Biochemist: The target is bacterial rubrerythrin, with this sequence: MSEKVDVQAALRDAIQTEKDAMDYYLYASEKMNDDKARDAFALLAREERQHAKMFYKVYKGGDLPPFDEYMQLPPKTDSSWWTALQEALLGDFDERKALELALDQEEALEKELREMAAKIDDAEICAIYEANANSTHHHAEVIEDEYKAMLGMSS

The starting minibinder is: SVAEFQYIPDLLMFFVELGKMVKEKGNEDEKAEFEEIRAALRKALTAGDIKEMRKVEKRMIELYKKLQ

Here is the predicted structure of the unmutated complex.
Amino acid sequence: MSEKVDVQAALRDAIQTEKDAMDYYLYASEKMNDDKARDAFALLAREERQHAKMFYKVYKGGDLPPFDEYMQLPPKTDSSWWTALQEALLGDFDERKALELALDQEEALEKELREMAAKIDDAEICAIYEANANSTHHHAEVIEDEYKAMLGMSS
Amino acid sequence: SVAEFQYIPDLLMFFVELGKMVKEKGNEDEKAEFEEIRAALRKALTAGDIKEMRKVEKRMIELYKKLQ
Repeated sequence: MSEKVDVQAALRDAIQTEKDAMDYYLYASEKMNDDKARDAFALLAREERQHAKMFYKVYKGGDLPPFDEYMQLPPKTDSSWWTALQEALLGDFDERKALELALDQEEALEKELREMAAKIDDAEICAIYEANANSTHHHAEVIEDEYKAMLGMSS
Repeated sequence: SVAEFQYIPDLLMFFVELGKMVKEKGNEDEKAEFEEIRAALRKALTAGDIKEMRKVEKRMIELYKKLQ
């Protein structure tokens, strides 16, 4: 049994991080002109919501509101995801920039999820971290495909 | 409160919408004013200065009305 990590604190942080990612994709998607990129971001938002739900189901802290209510709270403006969203929105709203920043955030998130999974002894919770890390890896592929399409690199 | 935390997201979304209108139908003066608004908003957001954000919001509303 490893007691090196506070798993319940880690779960709480993971729920919020996945919500931060969901909020990024929802806000960015509303301002995209390219239909395929907008639909991809909407899909990614739904997947981040599902990631947050998976962590929420095993969180035992009792200090969060019901899941649907929690996920409807305003964006947390002091996160790395918010900083990326703000930069994208201020930069003459550049859909390419939004994809680049999302890719950076997804790569950092995947790394954090896999590192946490390695520290967790509880098999069920570890599996949730690994499943979400695998899904996060796939998000990078989706973003790269939309980025290439937007730039016409497959012309 | 939830309303107090929603201001910054709402302000940014308004900024993005205003930028689309200026790009599509703004004259040279309106485009220049929008660029001044962008710079002021970035500075206010970086500083966390709500009073400056509200000043920028007023400039945004005035520009929005001109583009109606």

Structural biologist: All the structures and effects on binding discussed here are computed, not measured.

Biochemist: What happens with L12K and L41F together in the binder?

Structural biologist: Predicted affinity falls sharply, so the starting design stays. Binder L12 sits against target W82, Q86, L89 and L90, and binder L41 also touches L90. The variant cannot be placed reliably. A charge in that greasy patch is a plausible cause, but the two changes aren't separated.

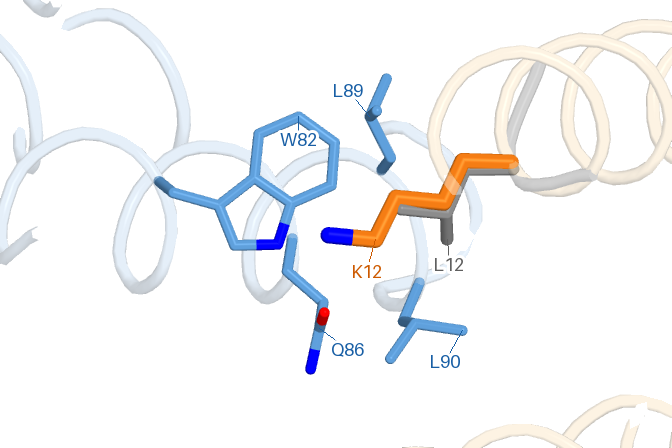
L12K laid onto the earlier pose near target W82, Q86, L89 and L90, with the old side chain gray, the new one orange and target residues blue. Here and below, any dashes link polar atoms that lie close in one sampled model; only those that persist from model to model count as bonds in the text.

Biochemist: And V16H, in the binder's first helix?

Structural biologist: Predicted binding is greatly reduced, and the change is dropped. Valine rests on target K31 and L89, whereas histidine meets F93 instead. The larger, more polar ring probably fits poorly in valine's place.

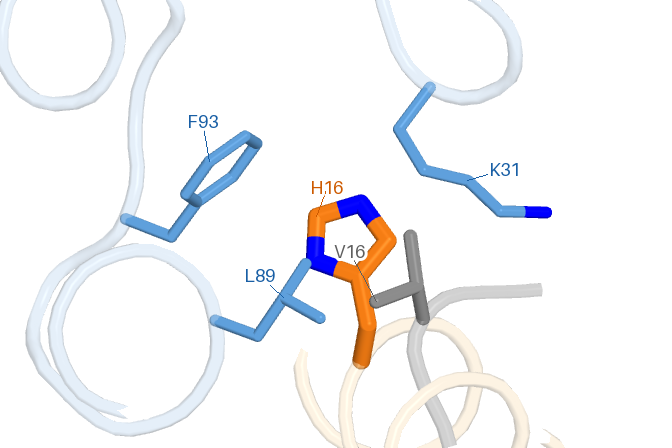
V16H with target K31, L89 and F93.

Biochemist: What does F5D do, near the start of that helix?

Structural biologist: Predicted affinity rises, making this the running best. Both side chains lie against target P74, so the contacts don't explain the gain. The site may suit a small polar group better than an aromatic ring.

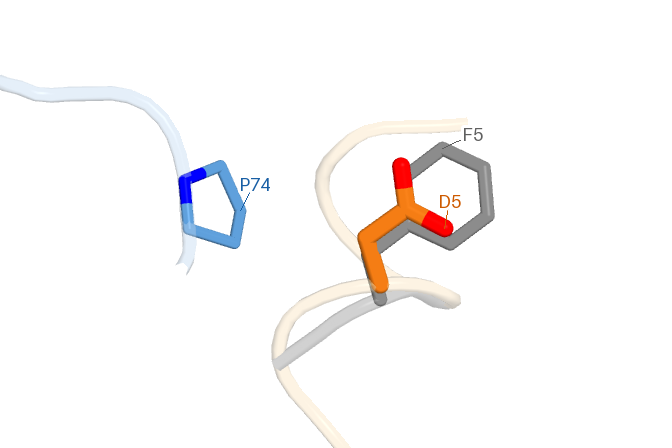
F5D beside target P74.

Biochemist: How about R42Y, in the second helix?

Structural biologist: By the model, it is much less likely to bind, so arginine stays. Tyrosine still touches target L90, but binder Q6 loses its hydrogen bond to target Y27, binder L12 leaves target Q86, and binder R38 approaches the like charge of target K31. Replacing a flexible, charged chain with a ring may shift the whole binder.

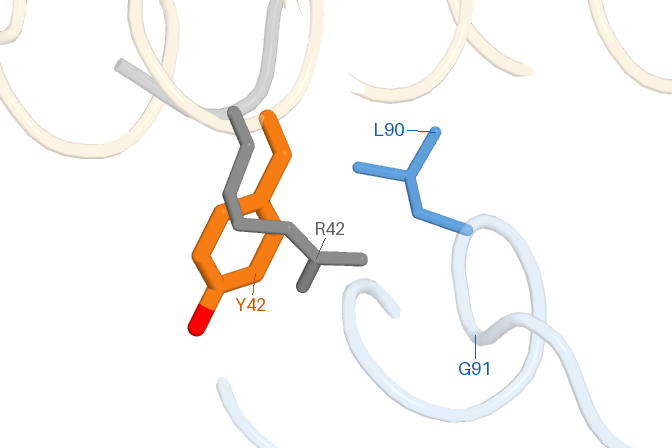
R42Y with target L90 and G91.

Biochemist: What comes of pairing E17D with L45K?

Structural biologist: Predicted binding is about the same, and neither is kept. Aspartate preserves the salt bridge to target K31. At binder position 45, lysine gives up leucine's contact with target L90 but adds a hydrogen bond to Q86, perhaps an even trade.

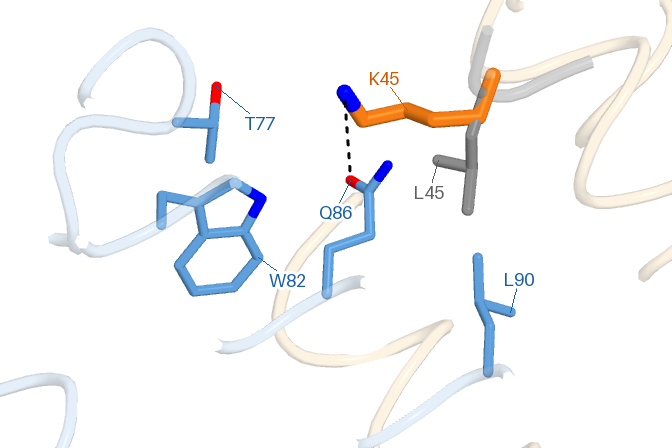
L45K among target T77, W82, Q86 and L90.

Biochemist: And M13V with R38V?

Structural biologist: Predicted affinity falls steeply, and the pair is discarded. Binder M13 lies across target Y27, E30 and K31, while binder R38 hydrogen-bonds to the target backbone at L90 and G91 and forms a salt bridge with D92. Short valines probably cannot replace those interactions, but the variant has no dependable pose, and either change could be responsible.

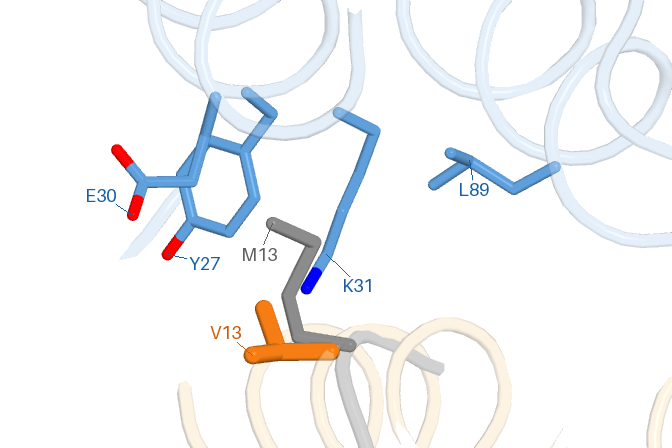
M13V overlaid on the earlier pose, with target Y27, E30, K31 and L89.

Biochemist: How does L12Y fare alongside V16Q?

Structural biologist: The model makes binding far less likely, so the running best stands. Both original side chains touch target L89, and both replacements are larger and more polar. That may spoil the hydrophobic fit, though no trustworthy arrangement emerges to show how.

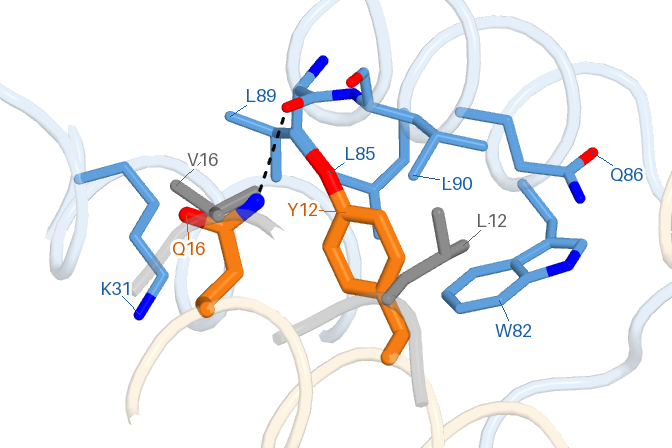
L12Y and V16Q with target K31, W82, L85, Q86, L89 and L90.

Biochemist: What about P9V, within the first helix?

Structural biologist: Predicted binding is improved, and the change is carried forward. Valine keeps proline's contacts with target Y27, P75 and W82, though not T77. Binder D5 now hydrogen-bonds to that threonine's side chain and backbone, while binder Q6 and M13 lose some contacts. Removing proline may let the helix settle more favorably.

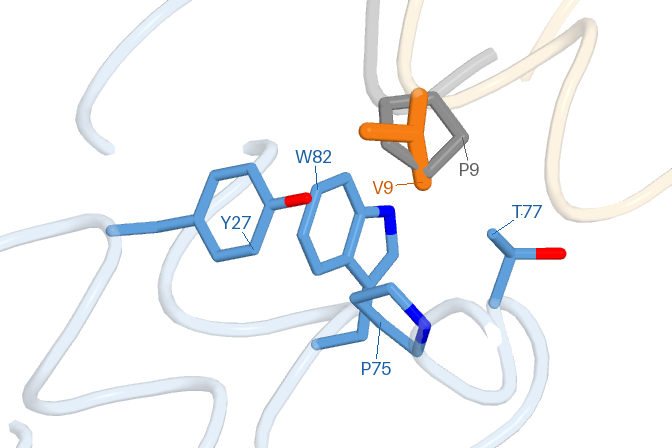
P9V with target Y27, P75, T77 and W82.

Biochemist: And M13H, one turn along?

Structural biologist: Predicted affinity holds about level, so methionine remains. Packing against target Y27 gives way to a hydrogen bond with target K31, which may compensate.

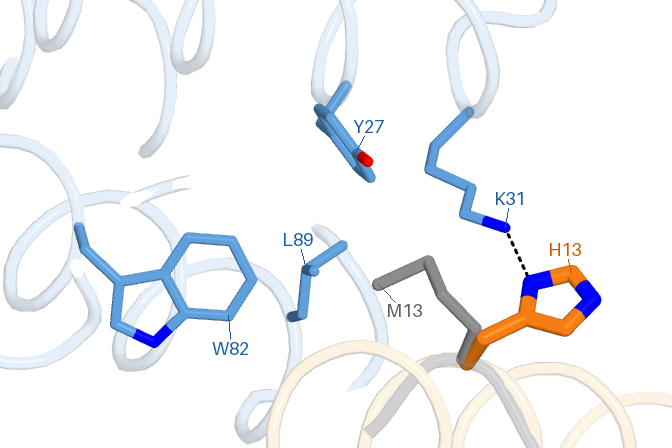
M13H near target Y27, K31, W82 and L89.

Biochemist: What does L12Y do alone?

Structural biologist: Predicted binding is severely reduced, and leucine stays. Tyrosine still reaches target W82, L89 and L90 but loses Q86, and binder V16 comes away from target L89. This change is damaging even without V16Q, suggesting that the patch needs leucine's shape as well as a hydrophobic surface.

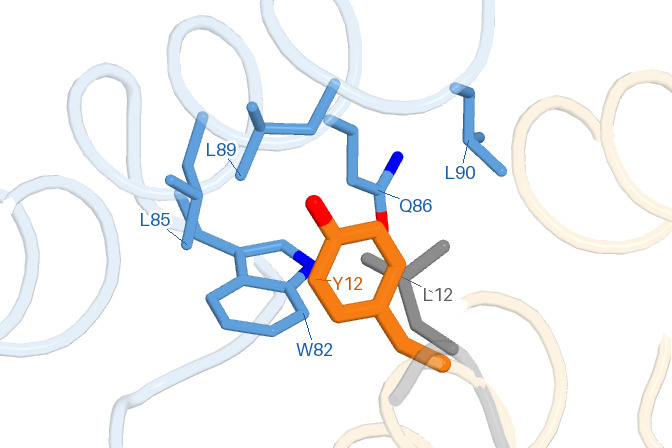
L12Y against target W82, L85, Q86, L89 and L90.

Biochemist: What follows from E36K, in the second helix?

Structural biologist: Predicted binding is essentially unchanged, and it isn't adopted. Neither side chain makes lasting contact with the target, which probably explains why reversing the charge matters little. Binder R42 gains a hydrogen bond to the backbone of target L90, without evident benefit.

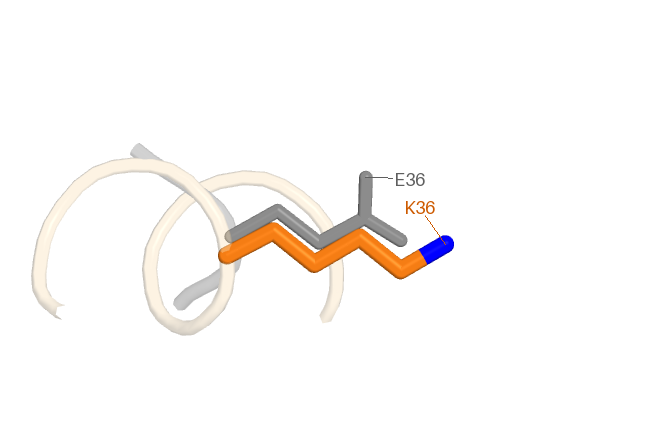
E36K, with no target residue near enough to draw.

Biochemist: And D5F, restoring the starting residue?

Structural biologist: Predicted affinity falls a long way, so aspartate is retained. Phenylalanine touches target P74, K76 and T77, but contact with P75 and the hydrogen bonds to T77 disappear. Packing alone seems a poor substitute for polar bonding to this loop.

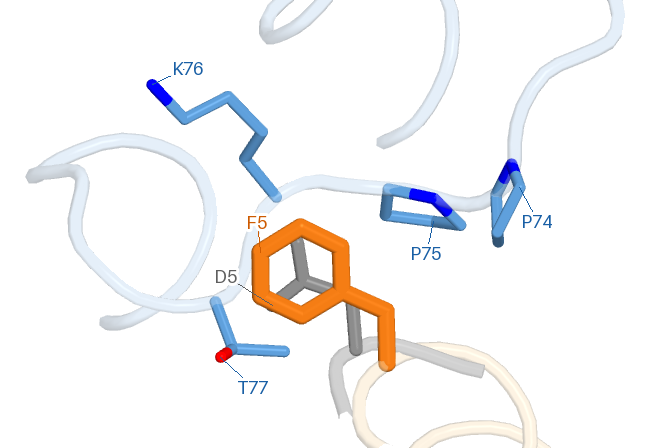
D5F beside target P74, P75, K76 and T77.

Biochemist: How do V2E and E17M do together?

Structural biologist: That variant is less likely to bind, by the model, and is set aside. Binder V2 rests on target P74, whereas glutamate only grazes L73 and P74. Binder position 17 has no persistent contact before or after. Weaker packing on the loop is a reasonable guess, but neither change is isolated.

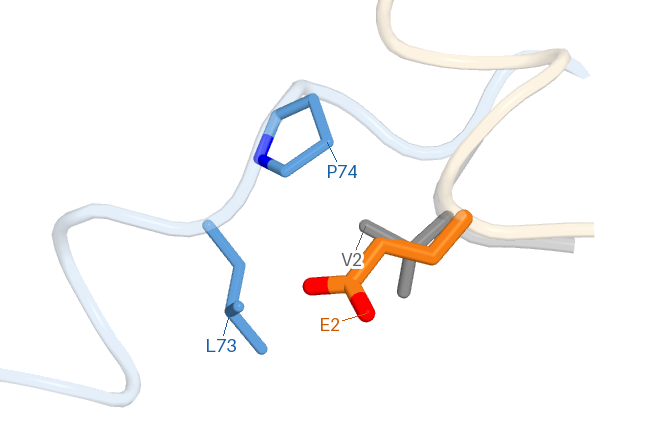
V2E with target L73 and P74.

Biochemist: What about R42K?

Structural biologist: There is little change in predicted binding, and arginine is kept. Lysine still leans on target L90 but lacks the salt bridge that arginine now makes with target E87. That bridge appears dispensable, at least when a flexible, positive side chain remains.

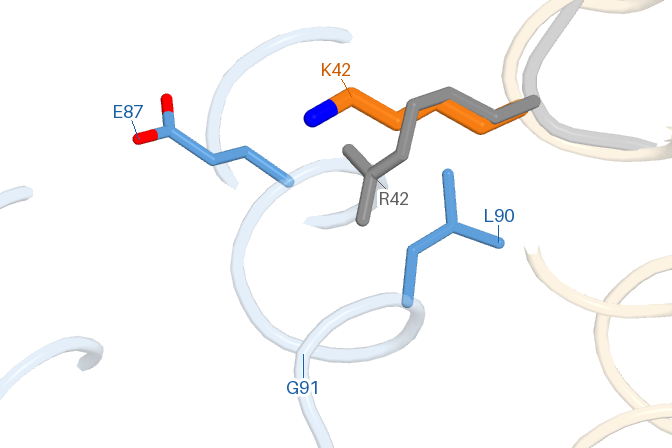
R42K near target E87, L90 and G91.

Biochemist: And I8K with G19K, both in the first helix?

Structural biologist: Predicted affinity rises, and both join the running best. Binder K8 touches target T77, as isoleucine does. Where glycine has no stable contact, binder K19 donates hydrogen bonds to the target backbone at L89 and G91, although binder R38 loses its salt bridge to target D92. The added reach could explain the gain, but the credit belongs to the pair.

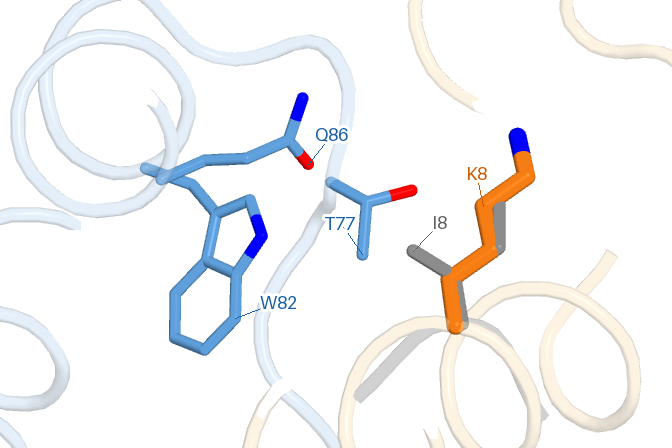
I8K with target T77, W82 and Q86.

Biochemist: What happens with L12P and K19Q?

Structural biologist: Predicted binding is reduced, so neither is taken up. Of leucine's target partners, proline keeps only L89. Glutamine exchanges lysine's hydrogen bonds for others to target D92 and the backbone of F93, and binder D5 loses its bond to the backbone of target T77. Lost packing and helix strain from proline may contribute, though the changes can't be judged separately.

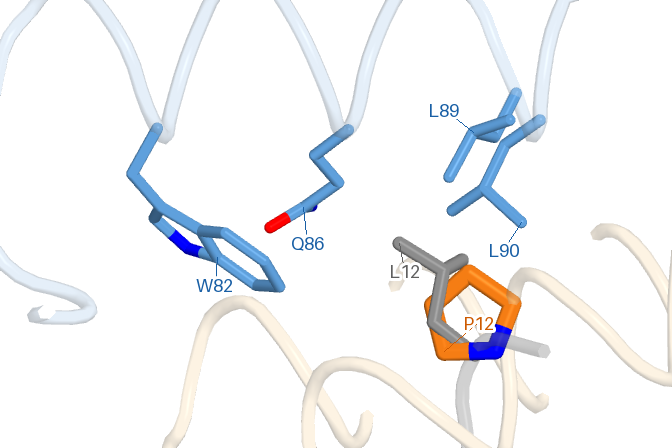
L12P among target W82, Q86, L89 and L90.

Biochemist: And V2I?

Structural biologist: Predicted affinity barely moves, and valine stays. Isoleucine keeps the contact with target P74 and extends to L73, but extra packing at this end of the helix seems to add little.

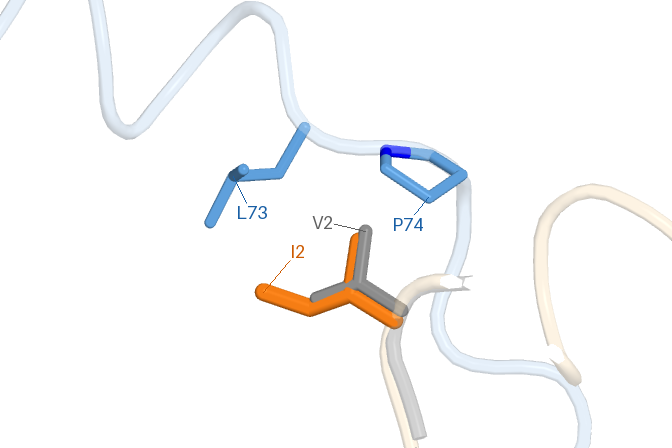
V2I beside target L73 and P74.

Biochemist: Which design is best overall?

Structural biologist: The one carrying F5D, I8K, P9V and G19K, whose predicted binding is greatly improved over the start: SVAEDQYKVDLLMFFVELKKMVKEKGNEDEKAEFEEIRAALRKALTAGDIKEMRKVEKRMIELYKKLQ

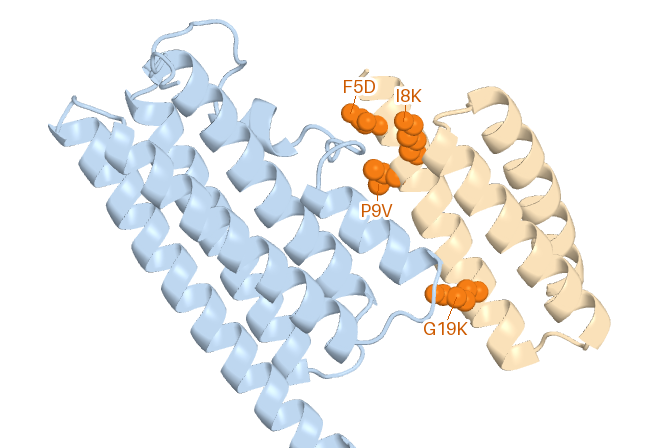
The whole final complex, with the target pale blue, the binder pale orange and side chains that differ from the start as orange spheres.

Biochemist: So what does this target want from a binder?

Structural biologist: The predictions favor a hydrophobic center of aliphatic side chains: binder V9 against target Y27, P75 and W82, binder L12 against target W82, Q86, L89 and L90, and binder V16 against target K31 and L89. Binder F15, L41 and L45 surround target L90, though none is varied alone.

On either side, they favor hydrogen bonds to the target's loops. Aspartate at binder position 5 engages target T77, while binder K19 and R38 reach the target backbone from L89 to G91, although the evidence for those two comes from paired changes. Binder position 42 accepts arginine or lysine, and there is latitude for isoleucine at 2, histidine at 13 and lysine at 36.

They disfavor phenylalanine at binder position 5, proline at 9, tyrosine at 12 or 42, and histidine at 16. Every variant that replaces binder L12 has lower predicted affinity, so that leucine is the first residue to preserve.